# Replacements in a minibinder against a thioesterase domain-containing protein

The target is a thioesterase domain-containing protein from Petrosaviidae.

Target sequence: MATPSEQQQQVCVAKTKGFFERLGQPIPIAAELPGFYSDLLRSCLKADRIECGRIICSFVVNHAFTNHYNTLHGGAVGCLADAVTMACAKSVAGDVELFVGETSTAYLSASRMNEEVEIDGRVVRKGRRVIVTSVEFRIKKTRRLLYTNHSTLYIMPAAKL

Starting binder: SIVSIIFFLLKRAEIVARRYARSSRGRRRLLRELRELADELRRAIEEIGDEAPGLGEEAEKAYEKAMDIVNQ

Backbone model:
Amino acid sequence: MATPSEQQQQVCVAKTKGFFERLGQPIPIAAELPGFYSDLLRSCLKADRIECGRIICSFVVNHAFTNHYNTLHGGAVGCLADAVTMACAKSVAGDVELFVGETSTAYLSASRMNEEVEIDGRVVRKGRRVIVTSVEFRIKKTRRLLYTNHSTLYIMPAAKL
Amino acid sequence: SIVSIIFFLLKRAEIVARRYARSSRGRRRLLRELRELADELRRAIEEIGDEAPGLGEEAEKAYEKAMDIVNQ
Repeated sequence: MATPSEQQQQVCVAKTKGFFERLGQPIPIAAELPGFYSDLLRSCLKADRIECGRIICSFVVNHAFTNHYNTLHGGAVGCLADAVTMACAKSVAGDVELFVGETSTAYLSASRMNEEVEIDGRVVRKGRRVIVTSVEFRIKKTRRLLYTNHSTLYIMPAAKL
Repeated sequence: SIVSIIFFLLKRAEIVARRYARSSRGRRRLLRELRELADELRRAIEEIGDEAPGLGEEAEKAYEKAMDIVNQ
């Protein structure tokens, strides 16, 4: 039933799910790997929906990500948008080398300590060597739009000769 | 921003530390790179001050882990 392209998409989605499932999972001591960045994300970012071209996460604004006004730091918004963007791209392109060519973030409203934020990422366009993503941040309960991000990613070809 | 720099350094240090753990080649170079990243992280933690104290605390933990690897 599944065509080769559909099988590749299913593999990409499964690998993306594995990525989120392994966030924070301990490995046997002999194989344990340091997770400075991954450890920081582990307790606060939860993948609610992982599909080909669509990634939805929940994030509770916490102390590590807030400024002294108890609002989510703008740098943290960028970090979270990047994480979801990369997950979106991998869900359609697999484990390829990607880099962000362009990114744009709009800061429309603040979110505060302890608010639960939905981060909804979508692949808007997938070309041969280009992936375009859109990410929206909303207060989960009220649906108030907080931030938007649009990114263009380039798929690096395998090293040539 | 200093917050963005700290996130970048955490991510980069993780990549380098994982390559060191998996590699038998270039380990001395990887440790040198990890040390340089840890030094930059230390400076960024000092610069962030009270702007994001929770991030500073998490970054300090990461710095200590990185230095444990560098000094083994």

All structures and outcomes here are computed predictions, with nothing measured in the laboratory.

## Along helix 1 and its neighbors

Trial 1. The binder's Ala21 rests on target Leu33, and its Ala66 on target Phe36. How does A21V+A66E compare with the starting design?

Result: It ranks far lower, with no reliable binding pose. Either larger side chain may crowd the interface, and Glu66 would bring charge near an aromatic ring.

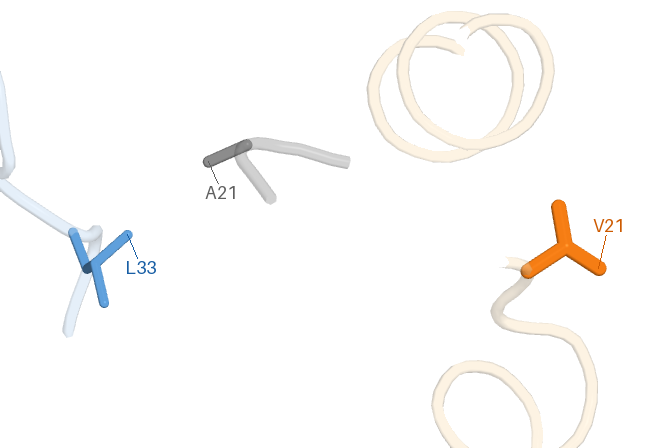
A21V beside target Leu33, with the old side chain gray, the new one orange and target residues blue. These views use one predicted model apiece and draw its polar contacts as dashes; the description keeps to bonds found in a majority of the models.

Trial 2. Binder Leu10 touches target Tyr37. Binder Glu14 lies against target Gly35 to Tyr37, hydrogen-bonding to the backbone of Phe36, Tyr37 and Ser38 and to the Ser38 side chain. What does L10Y+E14F do?

Result: The variant ranks far lower and has no dependable pose. Phenylalanine cannot reproduce glutamate's hydrogen bonds, a likely cause, though Tyr10 may contribute.

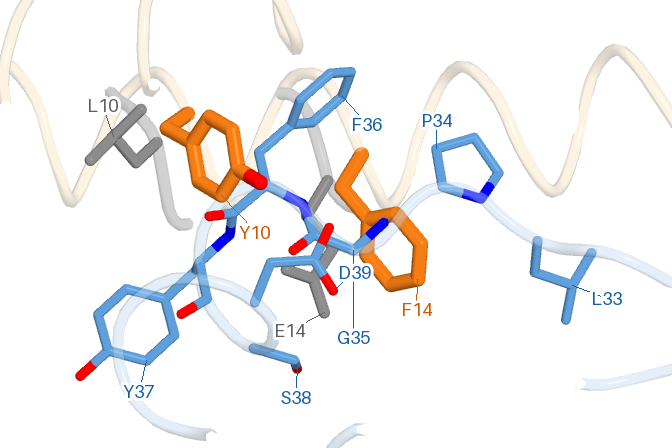
L10Y+E14F near target Leu33 to Asp39.

Trial 3. Binder Arg18 touches target Leu33 and hydrogen-bonds to the Pro34 backbone. What happens when E14W+R18S replaces it along with Glu14?

Result: Placement becomes uncertain, and the design ranks far lower. Tryptophan lacks glutamate's acceptor oxygens, and serine is probably too short to reach Pro34.

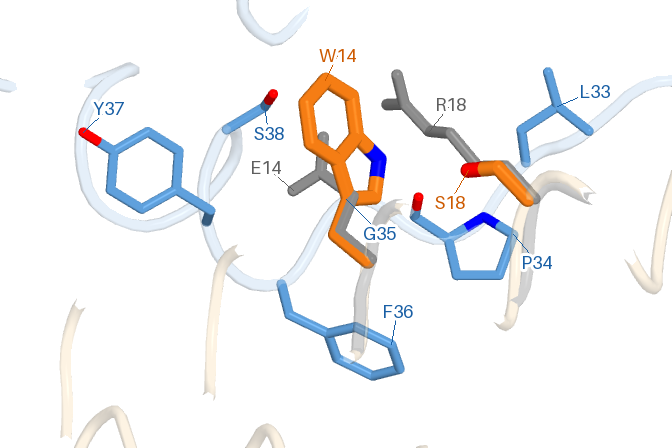
E14W+R18S near target Leu33 to Ser38.

Trial 4. Binder Ser4 grazes target Gly75, while binder Phe7 sits against target Leu40, Phe65, Gly75, Ala76 and Cys79. How does S4R+F7M fare?

Result: It ranks higher and becomes the current lead. Arg4 lies along target Gly75, Gly78 and Cys79, hydrogen-bonds to the Gly78 backbone and forms a salt bridge with Asp82. Met7 keeps Leu40, Phe65 and Cys79 and adds Tyr37.

Elsewhere, binder Leu55 gains a backbone hydrogen bond with target Ala64. The binder loses Lys11's salt bridge to Asp82, Glu51's backbone bond to His68 and Ile69's contact with Pro34. Arginine's reach and methionine's flexibility could both help.

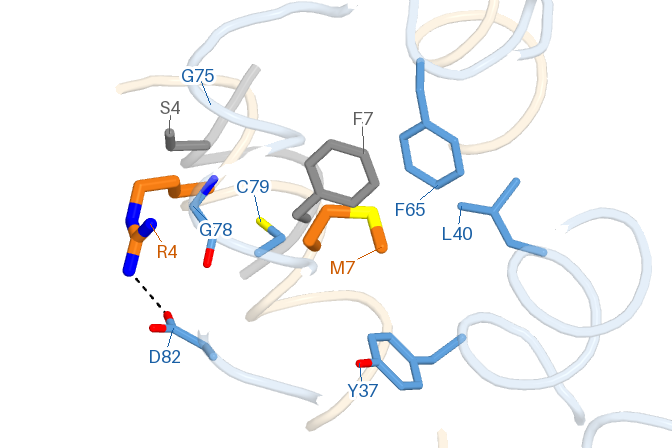
S4R+F7M among target Tyr37, Leu40, Phe65, Gly75, Gly78, Cys79 and Asp82.

## The loop, helix 3 and the contacts alongside

Trial 5. Binder Ala52, in the loop, brushes target Thr66 and His73, and binder Glu58 leans on target Leu40. Where does A52D+E58A land?

Result: It ranks far lower than the current lead, without a convincing pose. Alanine may leave Leu40 uncovered, or aspartate may disturb the loop.

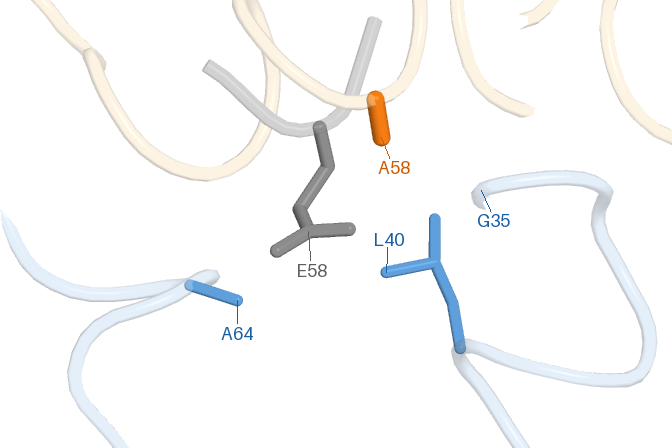
E58A near target Gly35, Leu40 and Ala64.

Trial 6. Binder Glu14 still bonds to target Phe36 through Ser38, while binder Glu57 only skims target His63. What follows from E14F+E57N?

Result: This pair ranks far lower, its position unresolved. Phe14 has now fared poorly with different partners, which points toward the lost glutamate.

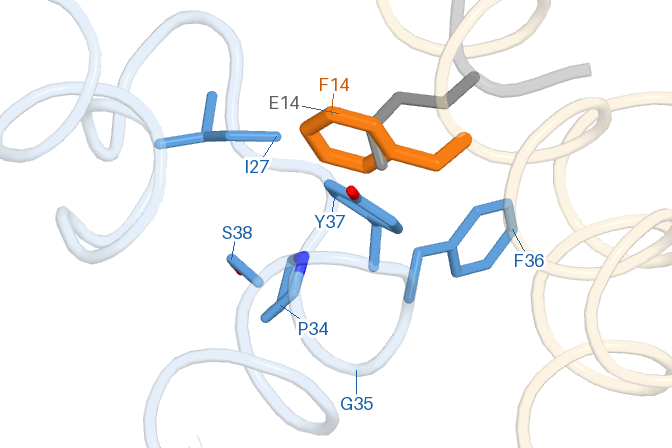
E14F near target Ile27 and Pro34 to Ser38.

Trial 7. Binder Glu51 touches and hydrogen-bonds to target His73, and binder Leu55 makes its backbone bond with target Ala64. What is the effect of E51Q+L55Y?

Result: No trustworthy pose emerges, and it ranks far lower. Glutamine removes a charge that may suit His73, while tyrosine's bulk could push the backbones apart.

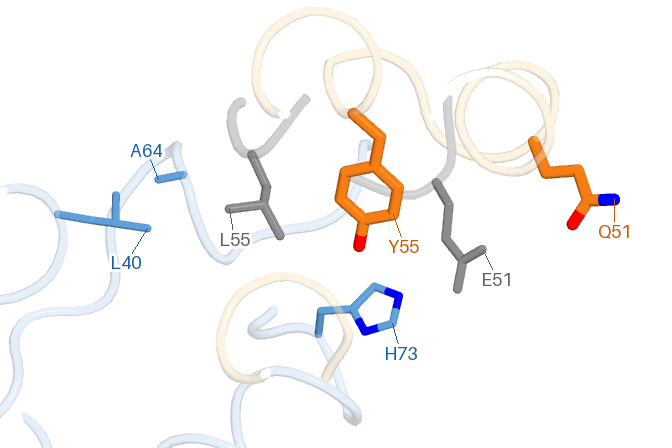
E51Q+L55Y near target Leu40, Ala64 and His73.

Trial 8. Binder Arg4 reaches target Gly78 and Asp82, whereas binder Glu57 hardly meets target His63. How does R4T+E57K compare?

Result: It ranks far lower and finds no settled position. Threonine cannot keep the salt bridge, although the charge reversal at 57 might also matter.

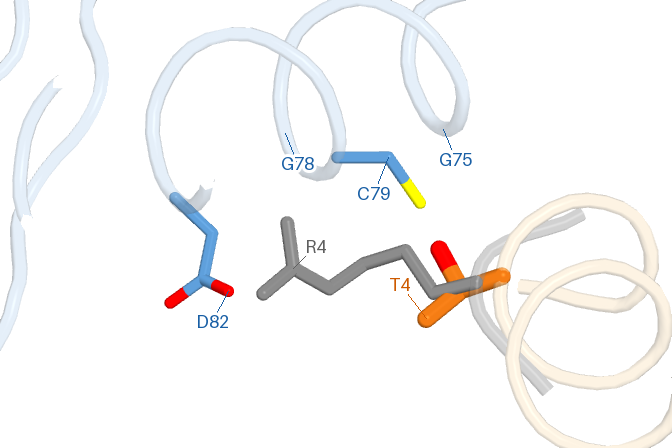
R4T near target Gly75, Gly78, Cys79 and Asp82.

Trial 9. Binder Pro53 makes slight contact with target Thr66, and binder Glu14 bonds to target Phe36 through Ser38. What does E14T+P53Y bring?

Result: The design ranks far lower, with its pose in doubt. Threonine is polar but probably lacks the length and charge needed here. Losing proline could also alter the start of helix 3.

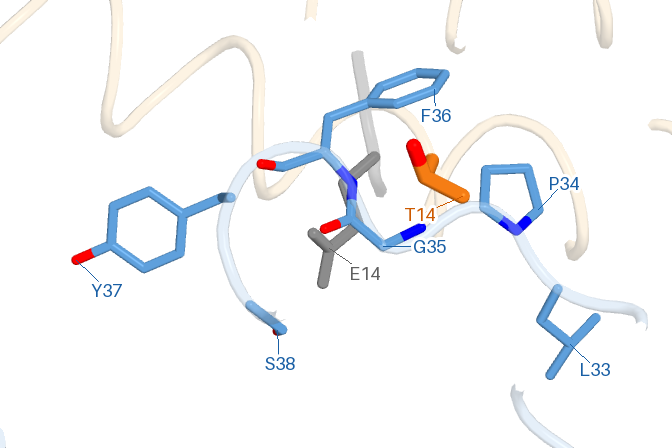
E14T near target Leu33 to Ser38.

Trial 10. Binder Ala13 touches target Phe36, next to the hydrogen bonds of binder Glu14. What about A13L+E14K?

Result: It ranks far lower and cannot be placed reliably. Lysine puts a positive hydrogen-bond donor where backbone NH groups presumably need an acceptor. Leucine's own effect is unknown.

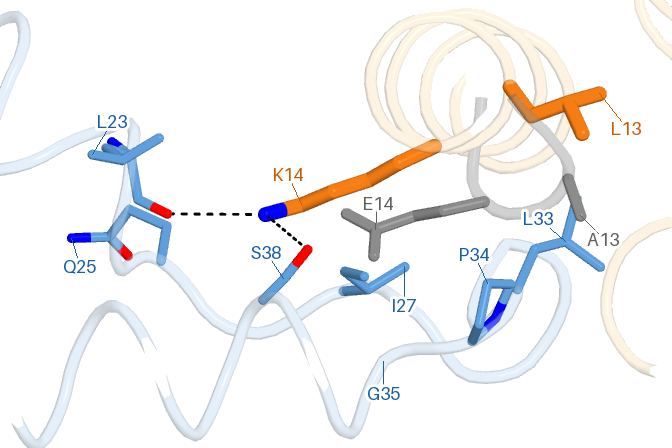
A13L+E14K near target Leu23, Gln25, Ile27, Leu33, Pro34, Gly35 and Ser38.

Trial 11. Binder Arg18 covers target Leu33 and Pro34, bonding to the latter's backbone, and binder Pro53 brushes target Thr66. How does R18G+P53I do?

Result: Lacking a credible pose, it ranks far lower. Glycine gives up arginine's contacts and may loosen helix 1, though Ile53 could share the responsibility.

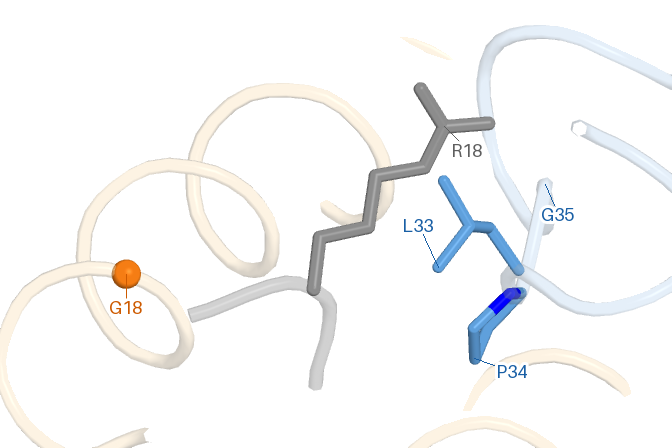
R18G near target Leu33, Pro34 and Gly35.

Trial 12. Binder Arg22 grazes target Leu33, and binder Leu55 pairs its backbone with target Ala64. Where does R22Q+L55V rank?

Result: It ranks far lower, with no clear placement. The contacts do not readily explain this, since valine retains the backbone groups, but its branched shape suits helices less well.

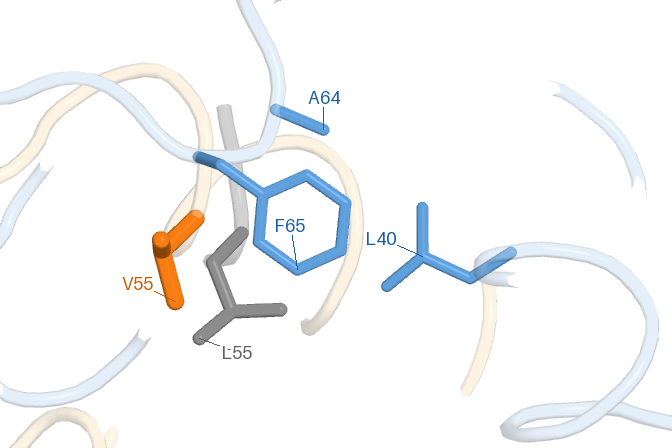
L55V near target Leu40, Ala64 and Phe65.

Trial 13. Binder Arg4 bridges to target Asp82, and binder Glu57 lightly touches target His63. What happens with the amides of R4N+E57Q?

Result: The pose is unreliable and the variant ranks far lower. The replacement at 57 is mild, so the loss of arginine's reach and charge seems the likelier cause.

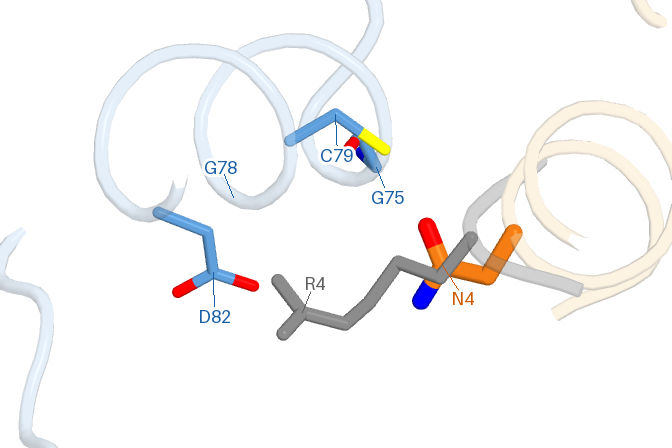
R4N near target Gly75, Gly78, Cys79 and Asp82.

## Around target Phe36 and the flanking sites

Trial 14. Binder Gly54 skims target His63 and Ala64, while binder Lys65 lies on target Phe36. How does G54H+K65S fare?

Result: It ranks far lower, without a firm pose. Histidine may not fit where glycine did, and serine would cover less of Phe36.

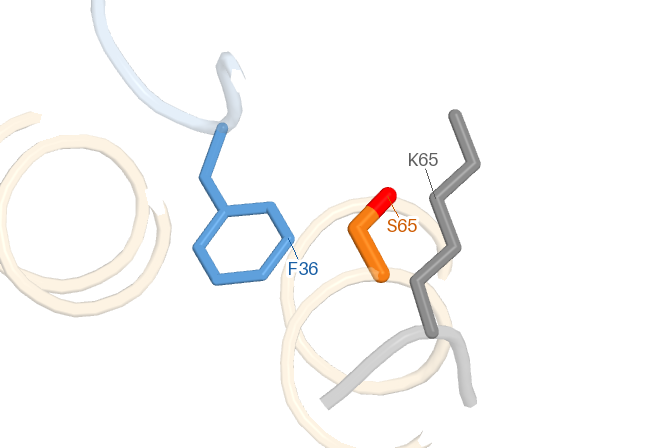
K65S beside target Phe36.

Trial 15. Binder Ala13 contacts target Phe36, and binder Glu58 contacts target Leu40. What does A13M+E58Y do?

Result: This design ranks far higher and becomes the current lead. Met13 stays on Phe36. Tyr58 keeps Leu40, adds contact with Phe36 and hydrogen-bonds to its backbone. Together they plausibly bury this hydrophobic patch more fully, but their separate contributions are unknown.

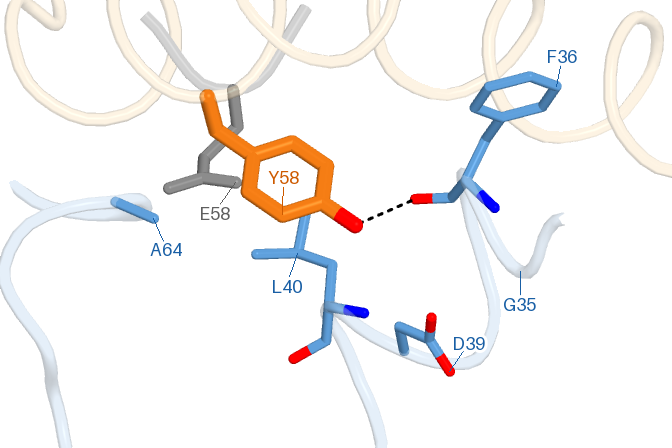
E58Y among target Gly35, Phe36, Asp39, Leu40 and Ala64.

Trial 16. Binder Leu10 sits against target Phe36 and Tyr37, and binder Gly54 lies just beside target His63 and Ala64. How does L10K+G54A compare?

Result: It ranks far lower, and its placement is doubtful. Lysine may bury a charge among the rings, or even a methyl group may crowd position 54.

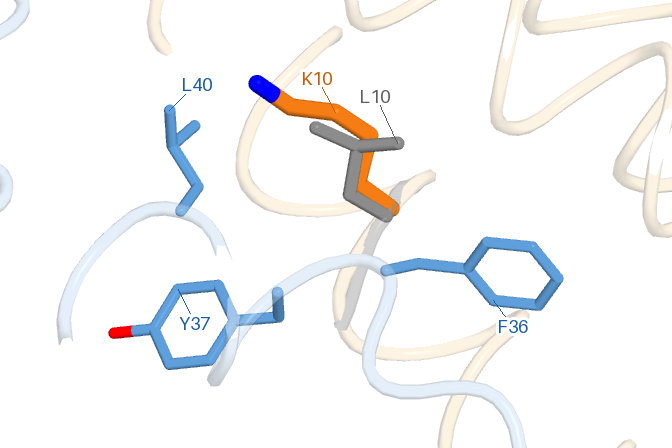
L10K near target Phe36, Tyr37 and Leu40.

Trial 17. Binder Arg4 bonds to target Gly78 and Asp82, while binder Arg18 touches target Leu33 and bonds to Pro34. What comes of R4I+R18Y?

Result: The variant ranks far lower, though it keeps a pose. Ile4 touches only target Gly75, and Tyr18 rests on target Ile27 and Leu33. Binder Glu14 gains contact with target Gln25 but stops packing against Tyr37, and binder Ala17 leaves Pro34. The new contacts apparently cannot make up for the arginines' polar bonds.

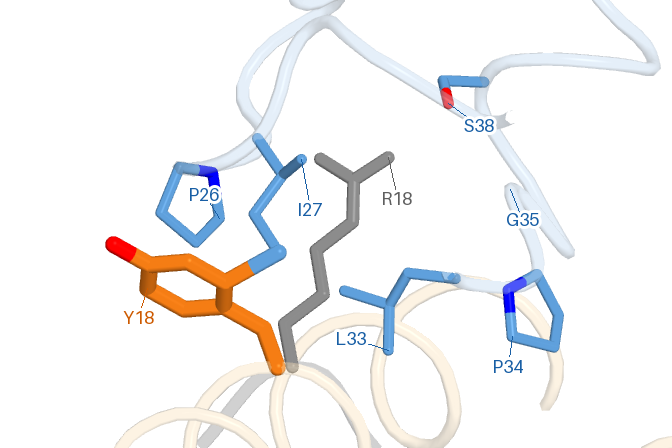
R18Y near target Pro26, Ile27, Leu33, Pro34, Gly35 and Ser38.

Trial 18. Binder Tyr20 has no lasting contact with the target. Binder Tyr58 touches target Phe36 and Leu40 and bonds to the Phe36 backbone. What is the effect of Y20A+Y58W?

Result: Ranking higher, it takes over as the current lead. Ala20 also stays clear of the target. Trp58 keeps the backbone bond and now lies against Asp39 and Leu40, while binder Glu14 gains contact with Pro34. The broader ring may fit better, though an indirect effect of Ala20 remains possible.

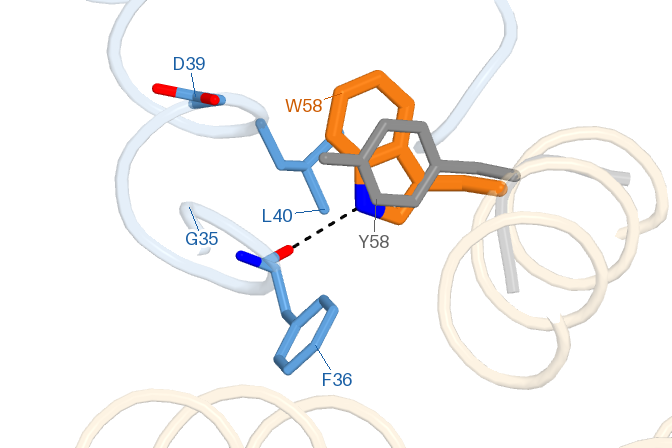
Y58W among target Gly35, Phe36, Asp39 and Leu40.

Trial 19. Binder Leu10 still rests on target Phe36 and Tyr37, with binder Glu57 at the edge of target His63. How does L10N+E57K fare?

Result: It ranks far lower, with no dependable pose. Small, polar asparagine probably covers the rings poorly, but Lys57 is never tested alone.

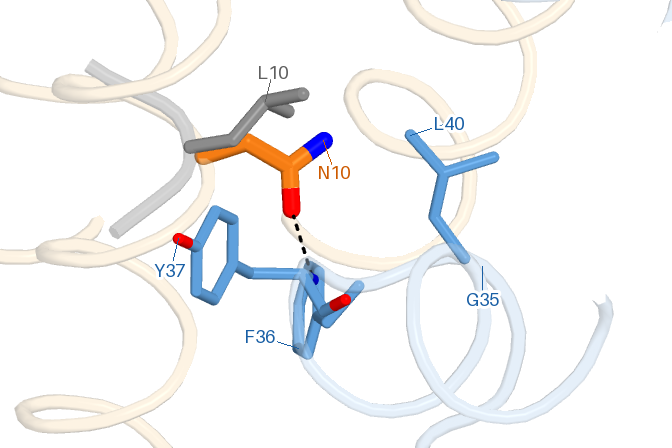
L10N near target Gly35, Phe36, Tyr37 and Leu40.

## What this target wants from a binder

The best design comes from trial 18 and carries S4R+F7M+A13M+Y20A+E58W. It ranks far higher than the start, and its interface is predicted with confidence.

Final binder: SIVRIIMFLLKRMEIVARRAARSSRGRRRLLRELRELADELRRAIEEIGDEAPGLGEWAEKAYEKAMDIVNQ

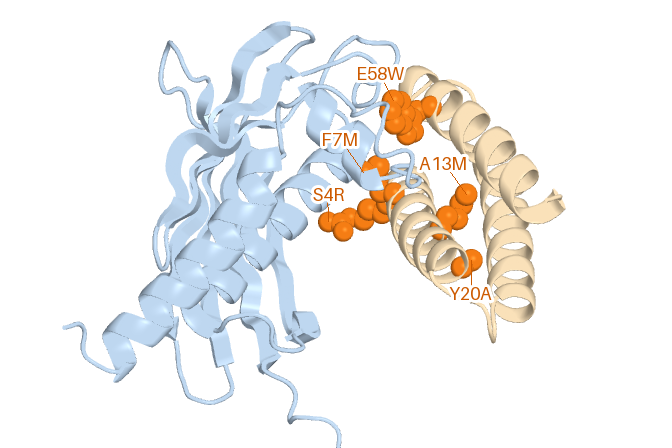
The final complex, with the target pale blue, the binder pale orange and side chains that differ from the start as orange spheres.

The predictions favor hydrophobic cover for target Phe36, Tyr37 and Leu40, supplied by binder Met7, Leu10, Met13 and Ala62. At binder position 58, they favor a large aromatic side chain that can donate a hydrogen bond to the Phe36 backbone.

They also favor long, charged side chains around that patch: binder Glu14 for target Phe36 through Ser38, Arg4 for Asp82 and Arg18 for Pro34. Binder Glu51 by target His73, and Gly54 and Leu55 by target Ala64, appear worth keeping.

Designs rank lower when they replace Glu14 or the arginines at 4 and 18, put polar groups at 10, or add bulk at 54. Because every trial pairs replacements, these remain inferences, best supported where different pairings agree, as at positions 14, 4 and 18.